Swapping residues on a two-helix binder for archaeal translation factor 5A

The target is translation initiation factor 5A from Archaea, a protein that assists the ribosome. Its site sets a mixed chemical problem. V26 and V46 offer small greasy patches on strands, but K11, R14, K24, K53 and R71 surround them with positive charge, while E101, D102 and E104 make a nearby loop acidic. A binder must cover the grease and satisfy both kinds of charge.

The target sequence is: MWEMKEIRELKVGRYVNIDESPCKIVSISTSKPGKHGSAKASIDAVDIFTGSKKSINAPVSTKVQVPQIDRRKGQVLSIRDNEVQIMDLETFETFSMAINEDHESPLVEGGETMYIVAMGKSKLL

The binder is a 67-residue minibinder that meets this site with two helices. Helix 1 sets L18 and F22 against the target's V26, and E26 pairs with its K53. Helix 2 brings F36 to V46, I43 to V12, K24 and V26, and E54 to K11.

The starting binder sequence is: PQQYQEILENYDYLQYLLQQIFQEYEQQGGQNQQLFQQIMQLIEEIEELQEQQEKLQKEEKEKEQHQ

Predicted starting complex, target first:
């Protein structure tokens, strides 16, 4: 799920889809490459699932996809090598996800953890 | 007036620092957890300044409407 917005509406800390993946904006700079041209934006962002840098270079009037970011709380049911089994505390659905090394929430069996869902992907916070 | 200037100076400084740390993060292959966390902390600080700026701009607009 996503909506269209113009680049001029974006700020550092907002999200944008780049190559169909949700990215968090790290920097936006604008320039007008001549007194008659449209303002151009240079966006650098980090893919929130892979950690890769991605960029957009386009006029500020360019429409881009802004993903819906859903912040969720779950109970940790089990921990394995690279996976954690979680029960969502609102829906009570159970599923497994990979353990990303950059999670801030501690993973303790029986404990709570925070995770996000965007564009059909999930990641521990 | 002076509040605006301080917000703009802090914003510029944080953006500069974020750019430096993000460049280092990229040069290390985007795998350094500590740099990633620093990037996220800086973004949070920048978002807080953006909110302060928006609040001040809203207050100025309301004052103009009462003249």
């Amino acid at each position: 799920m996503w909506e269209m917005k113009e680049i001029r509406e974006l700020k550092v800390g907002r999200y944008v889809n780049i190559d169909e993946s949700p990215c968090k904006i790290v920097s936006i700079s604008t320039s007008k490459p001549g007194k008659h041209g449209s303002a151009k934006a240079s966006i650098d962002a980090v893919d929130i699932f892979t950690g890769s840098k991605k960029s957009i270079n386009a006029p500020v009037s360019t429409k881009v996809q802004v993903p819906q970011i859903d912040r969720r709380k779950g109970q940790v049911l089990s921990i394995r090598d690279n996976e954690v089994q979680i029960m969502d505390l609102e829906t009570f659905e159970t599923f497994s996800m990979a353990i990303n090394e950059d999670h801030e929430s501690p993973l303790v069996e029986g404990g709570e953890t925070m995770y996000i869902v965007a564009m059909g992907k999930s990641k521990l916070l | 007036p002076q509040q605006y200037q301080e917000i703009l100076e802090n914003y510029d400084y944080l953006q500069y620092l974020l750019q430096q740390i993000f460049q280092e993060y990229e040069q290390q292959g985007g795998q350094n957890q500590q740099l990633f966390q620093q990037i996220m902390q800086l973004i949070e600080e920048i978002e807080e300044l953006q909110e302060q700026q928006e609040k001040l701009q809203k207050e100025e607009k309301e004052k103009e409407q009462h003249q």

Every structure and every binding outcome here is computed, not measured. Each round tests its swaps on the parent sequence, the best design so far.

1. Binder residue Q19, on helix 1, has no lasting contact with the target. What happens with Q19L? Predicted binding is improved, and L19 joins the parent sequence. The leucine only grazes the target's S27, while nearby Q15 gains a hydrogen bond to the backbone of V26. A nonpolar side chain may suit this edge better than glutamine, though so light a contact explains little by itself.

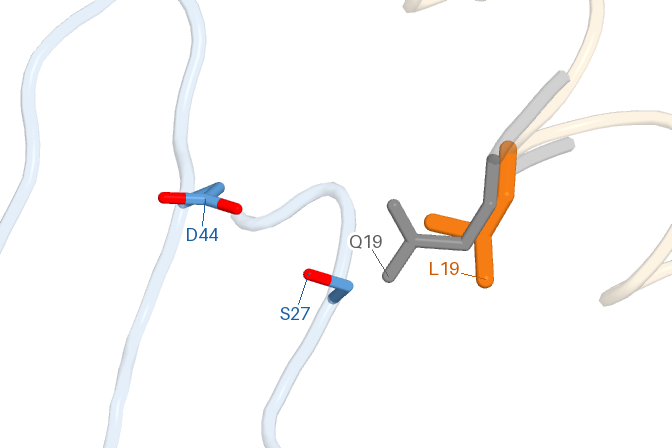
Q19L near the target's S27 and D44, with the old side chain in gray, the new one in orange and the target's residues in blue. Each close-up shows one of several predicted models, with close polar atoms joined by dashes; the text goes by what most predictions agree on, which may be fewer bonds.

2. On helix 1, Y11 brushes the target's V12 and F22 covers V26 and K53. Can the binder take Y11M and F22S together? The pair is predicted to be severely damaging, so the parent sequence stands. The model no longer settles on a reliable arrangement. Serine is small and polar, so losing the ring's greasy cover is a likely cause, but the two swaps are not separated.

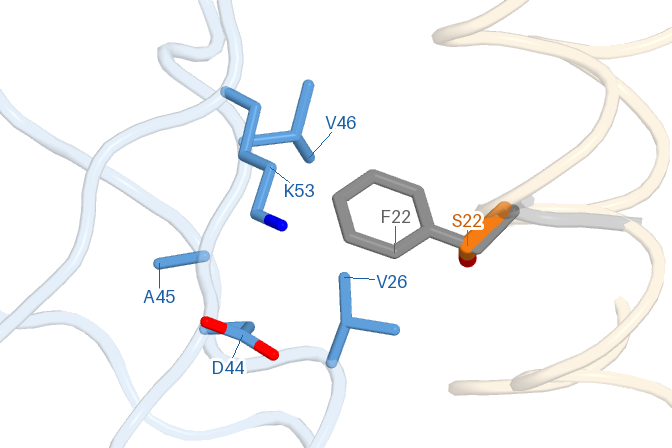
F22S laid onto the earlier design's pose, beside the target's V26, D44, A45, V46 and K53.

3. Helix 2 places I43 against the target's V12, K24 and V26, and E47 against G13. How does the binder fare with I43V and E47K? Predicted affinity falls sharply, and neither swap is kept. No dependable pose remains to compare. I43V is a modest trim, whereas E47K reverses a charge near the target's basic residues, so repulsion is a plausible reason; the pairing leaves the blame unassigned.

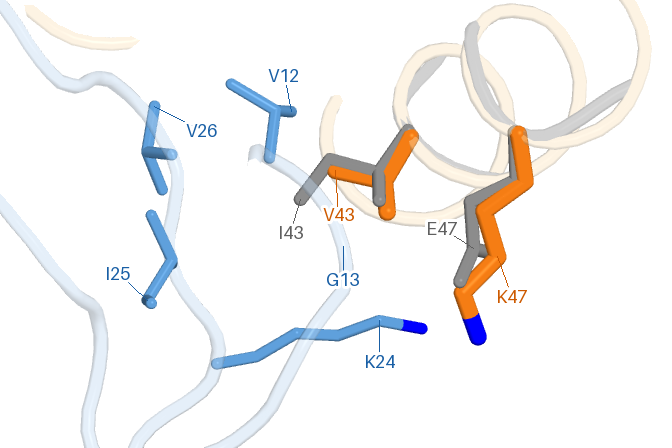
I43V and E47K laid onto the earlier design's pose, with the target's V12, G13, K24, I25 and V26.

4. F22 covers the target's V26 and K53 from helix 1, and F36 sits on V46 from helix 2. What if they change through F22Y and F36R? This round is expected to hurt affinity badly, and the parent sequence is unchanged. The binder's placement becomes uncertain. F22Y keeps the ring and adds a hydroxyl; F36R swaps a ring for a charge beside a valine, which looks like the harsher mismatch, though the test cannot confirm it.

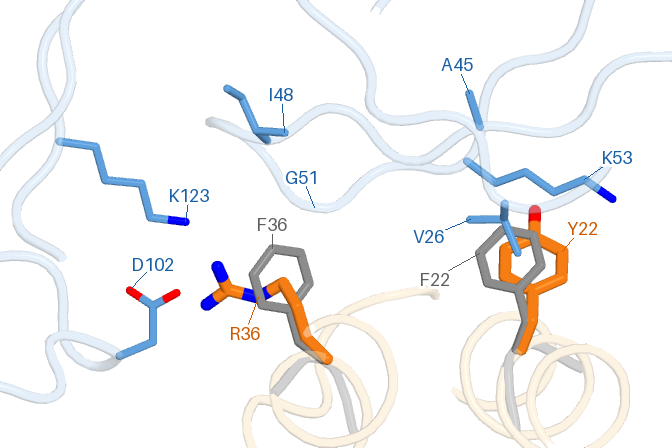
F22Y and F36R laid onto the earlier design's pose, near the target's V26, A45, I48, G51, K53, D102 and K123.

5. Lower on helix 2, E47 rests on the target's G13 and Q50 on its K11. Would shorter side chains do, as in E47D and Q50A? They are predicted to be highly damaging together, and both are dropped. The modelled interface loses its definition. Aspartate keeps the negative charge, so reduced reach, at one position or both, is a reasonable inference.

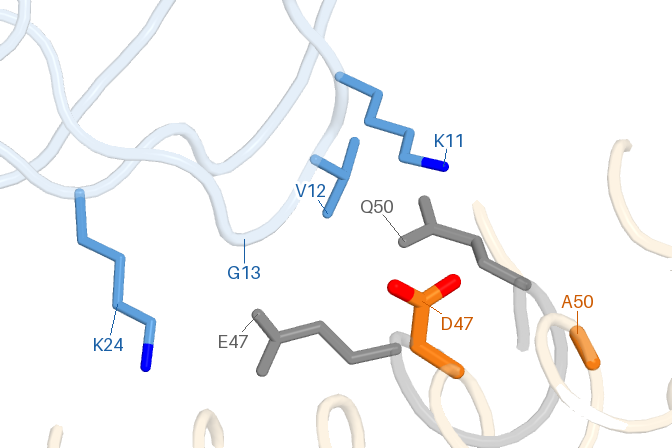
E47D and Q50A laid onto the earlier design's pose, with the target's K11, V12, G13 and K24.

6. Q50 still lies against the target's K11. Is Q50L, alone, a good exchange? It is expected to reduce affinity by a large margin, so Q50 stays. Leucine gives up glutamine's polar group at little cost in size, but the predicted complex has no trustworthy pose, and the contacts do not explain the size of the loss.

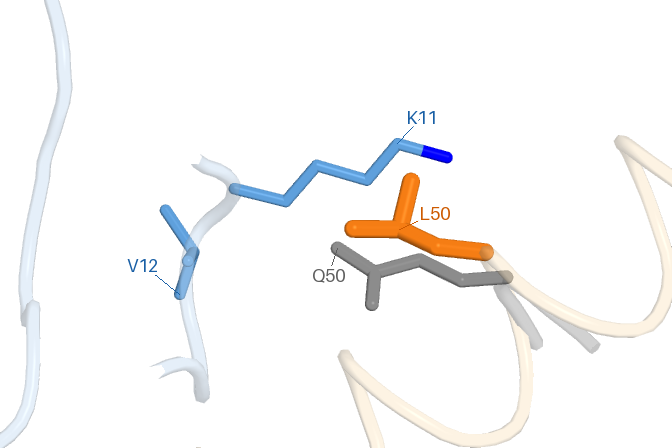
Q50L, with the target's K11 and V12.

7. On helix 1, L18 covers the target's V26 and L19 touches S27. Can the neighbors become L18F and L19I? Predicted binding is greatly reduced, and both leucines remain. The model cannot place the new binder with confidence. Phenylalanine is bulkier than leucine and may crowd the small valine surface, but L19I changes shape too, so the fault could lie with either.

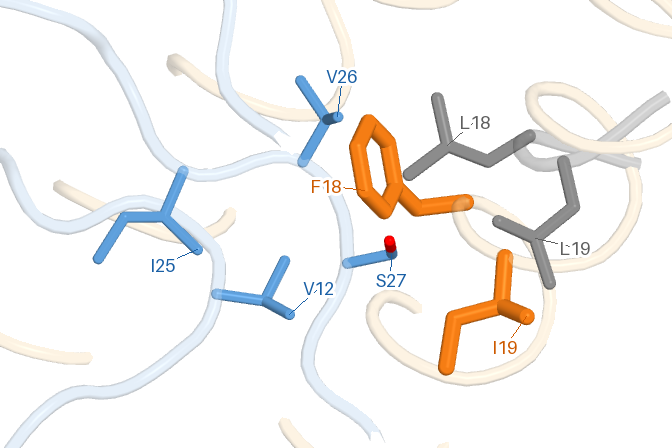
L18F and L19I, with the target's V12, I25, V26 and S27.

8. What if E47 and Q50, resting on the target's G13 and K11, become E47Q and Q50M? The combination is predicted to be strongly damaging and is not carried forward. Here the pose survives: Q47 stays on G13 and adds a hydrogen bond to its backbone, and M50 stays on K11. Elsewhere, Q15 loses its hydrogen bond to V26's backbone and I46 its packing on V12. Losing E47's negative charge near basic residues may contribute, yet the contacts do not fully account for the drop.

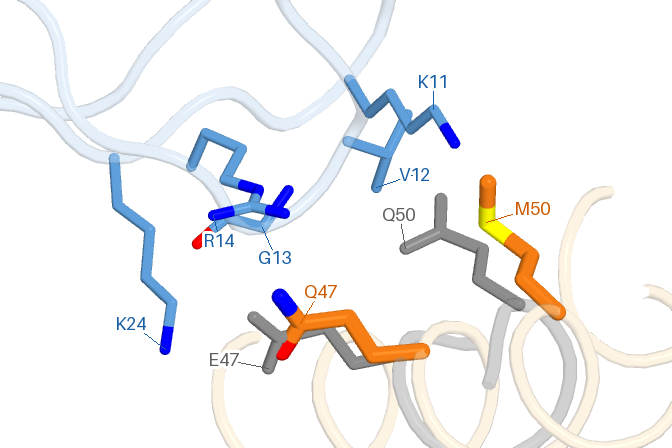
E47Q and Q50M, with the target's K11, V12, G13, R14 and K24.

9. At the start of helix 2, Q33 lies on the target's D102, while I39 skims V26. Does it pay to use Q33F and I39L? Affinity is expected to suffer heavily, so the parent sequence holds. F33 moves onto E101, L39 grazes V46 instead, and F22 reaches D44, but Q15's hydrogen bond to V26's backbone disappears. A greasy ring is a poor chemical match for an acidic loop, which may matter here, though I39L shares the test.

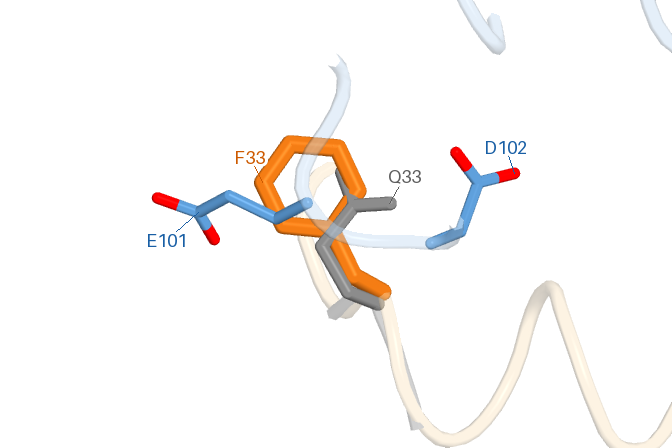
Q33F, with the target's E101 and D102.

10. Suppose the same two helix 2 positions, E47 by the target's G13 and Q50 by K11, carry E47N and Q50V. Is that acceptable? The pair is predicted to be very damaging, and the parent sequence keeps both original residues. The modelled contacts dissolve into uncertainty. Both replacements are shorter, and asparagine also lacks glutamate's charge; either loss could weaken this end of the helix.

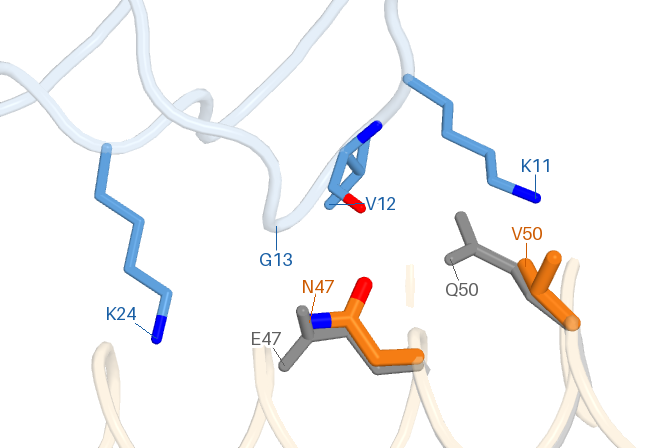
E47N and Q50V laid onto the earlier design's pose, with the target's K11, V12, G13 and K24.

11. P1, in the binder's loop, touches nothing on the target, while I43 covers V12, K24 and V26. What follows from P1N and I43G? The round is expected to enhance affinity, and both swaps enter the parent sequence. N1 still touches nothing, and G43 merely brushes G13 and K24. Y25 and E47 lose packing on G51 and G13, and Q15 trades its hydrogen bond to V26's backbone for packing on V12. In return F22 reaches D44 and F36 reaches I48. Removing bulk at 43 may let neighboring side chains settle closer, though P1N is not tested apart.

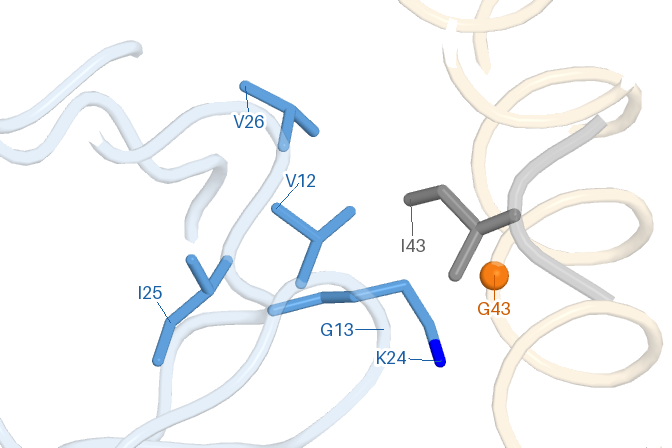
I43G, with the target's V12, G13, K24, I25 and V26.

12. Y25 on helix 1 makes a hydrogen bond to the backbone of the target's G51. Can a smaller polar residue replace it, as in Y25N? The swap is predicted to be severely damaging, and Y25 stays. N25 has no lasting target contact. The salt bridges from E26 to K53 and from E47 to R71 vanish too, as does M40's packing on V46. Asparagine is probably too short to do the tyrosine's job.

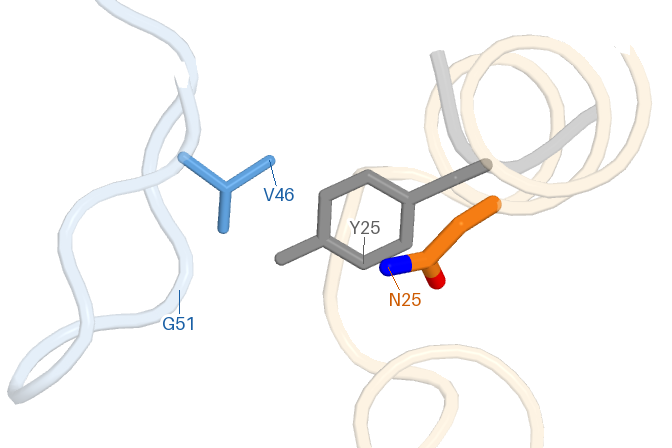
Y25N, with the target's V46 and G51.

13. On helix 2, Q37 hydrogen-bonds to the target's E104, and E44 serves Y15, K24 and R71. How do Q37R and E44D perform together? Predicted binding is improved, and both join the parent sequence. R37 now hydrogen-bonds to the backbone of E101 and D102 and lies on D102 and E104. D44 keeps the hydrogen bond to Y15 and the salt bridges to K24 and R71. F36 gains T50 as Q15 loses V12. A long, polar, positively charged side chain fits an acidic loop, but the gain cannot be assigned to it alone.

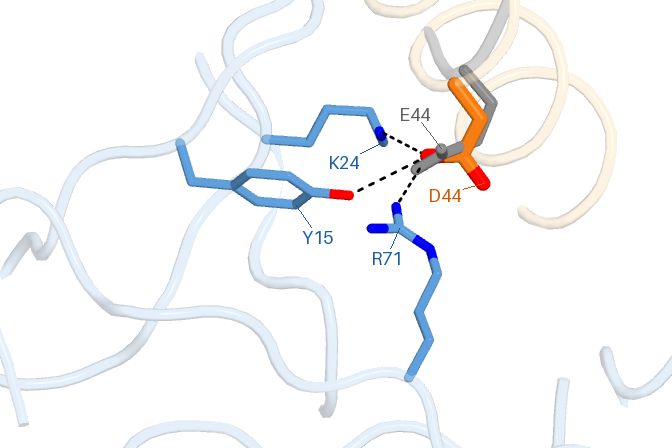
E44D, with the target's Y15, K24 and R71.

14. L18 sits on the target's V26. Does its exact shape matter, if the swap is L18I? Predicted binding is essentially unchanged, so the parent sequence retains leucine. I18 covers V26 as before; Y25 gains packing on G51 while F36 loses T50. The two side chains are equally greasy and equal in size, which likely explains the tie.

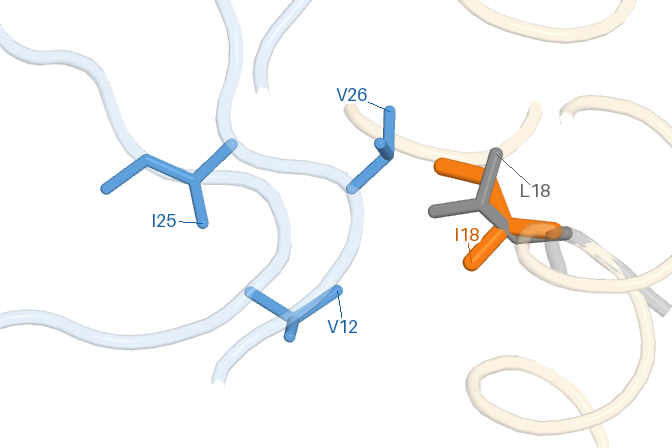
L18I, with the target's V12, I25 and V26.

15. In the present parent sequence, I46 packs against the target's V12, and Q50 lies on K11 and R14 with hydrogen bonds to R14 and to V12's backbone. What becomes of I46L with Q50L? The pair is predicted to be advantageous and is carried forward. L46 touches V12 and G13 only lightly; L50 loses the hydrogen bonds but still covers K11 and R14. Y11 now bonds to V12's backbone, Q15 returns to V12 and E47 pairs with R14, while E54 loses K11. New contacts from neighbors may repay the lost ones. Q50L alone failed in an earlier parent, so its value seems to depend on L46, the altered background, or both.

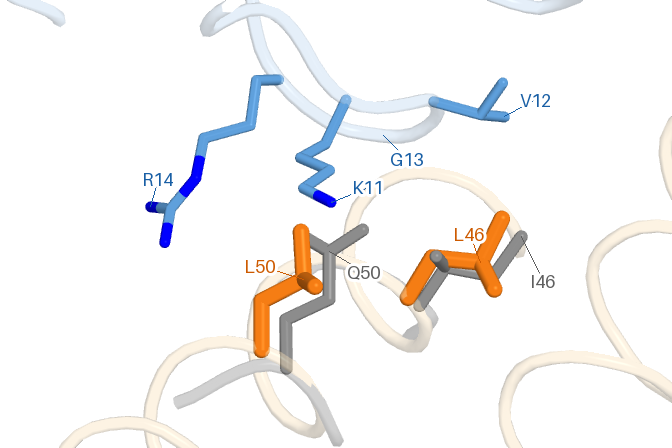
I46L and Q50L, with the target's K11, V12, G13 and R14.

16. M40 covers the target's K24, V46 and I48 from the middle of helix 2, and G43 brushes G13 and K24. Can both become glutamine, M40Q and G43Q? Affinity is expected to drop steeply, and the parent sequence is untouched. No firm binding pose emerges. M40Q puts a polar group over greasy residues, and G43Q restores bulk at 43; either may be at fault.

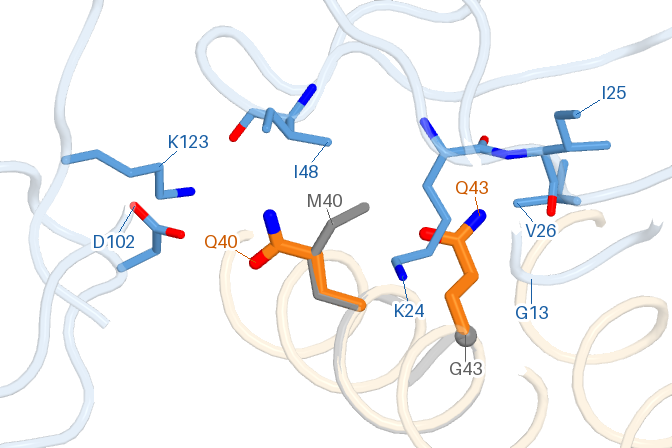
M40Q and G43Q laid onto the earlier design's pose, with the target's G13, K24, I25, V26, I48, D102 and K123.

17. L18 covers the target's V26, and R37 reaches D102's backbone and E104. What do L18I and R37Q do in company? They are predicted to be tolerated, with no real change, so neither is adopted. I18 keeps V26. Q37 keeps the bond to D102's backbone and adds one to its side chain, though F36 loses T50, Q41 loses E104 and D44 loses Y15. The polar group at 37 may matter more than a full positive charge.

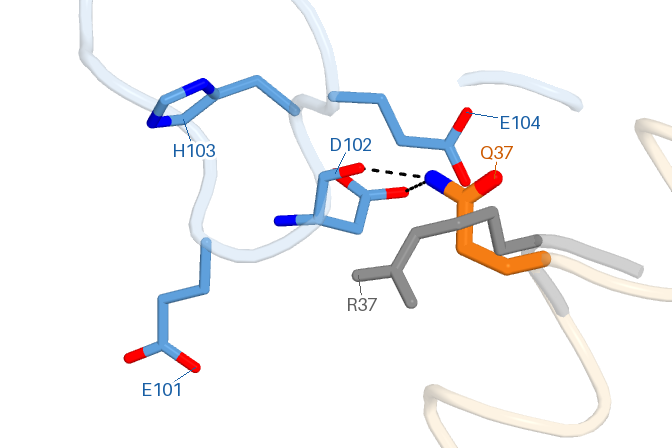
R37Q, with the target's E101, D102, H103 and E104.

18. E47 now packs on the target's R14 and forms a salt bridge with it. Could an aromatic ring stand in, as in E47Y? Predicted affinity is about the same, and E47 stays. Y47 spreads over G13, R14 and Y15, E51 takes up a salt bridge with R14, and F36 loses T50. The ring's broader contact and the neighboring acid plausibly offset the missing charge.

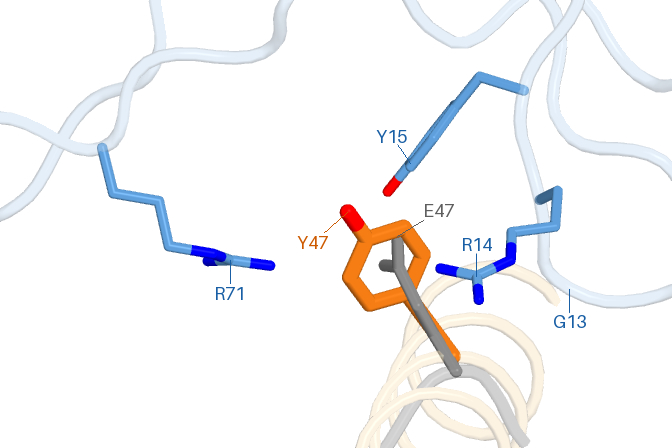
E47Y, with the target's G13, R14, Y15 and R71.

The best design overall is therefore the parent sequence left by the I46L and Q50L round, which also carries Q19L, P1N, I43G, Q37R and E44D. Its predicted affinity is far better than the starting binder's, and its modelled interface is confident.

The final binder sequence is: NQQYQEILENYDYLQYLLLQIFQEYEQQGGQNQQLFRQIMQLGDELEELLEQQEKLQKEEKEKEQHQ

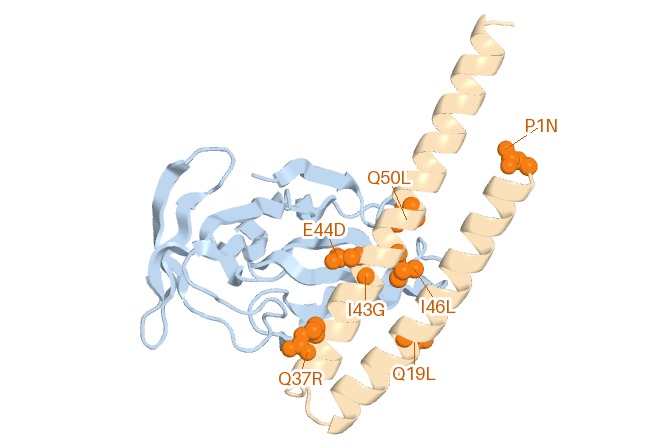
The whole final complex, with the target in pale blue, the binder in pale orange and the side chains that differ from the start as orange spheres.

What does this target want from a binder? The predictions favor a greasy core: leucine or isoleucine at 18 over the target's V26, with F22, F36 and M40 covering V26, V46 and I48. Serine at 22, arginine at 36 and glutamine at 40 all appear in failed pairs, so keeping these positions nonpolar is sensible but not proven residue by residue. Leucine at 19 helps on its own.

Around that core, the predictions favor matching charge and reach. Y25 should stay long enough to bond to G51's backbone; asparagine alone is costly there. Acids suit the basic residues: E26 for K53, D44 for K24 and R71, E54 for R14. At 47, glutamate and tyrosine do equally well, while lysine, aspartate, glutamine and asparagine all fail in company with other swaps. At 37, arginine or glutamine can serve the acidic loop, whereas phenylalanine at 33 is a doubtful choice beside it.

Two positions call for care. Glycine at 43 appears in a favorable pair, and valine and glutamine there appear in unfavorable ones, so extra bulk is a risk rather than a settled fault. Leucine at 50 is predicted to hurt alone in an early parent but to help later beside L46, so it is best judged together with its neighbors.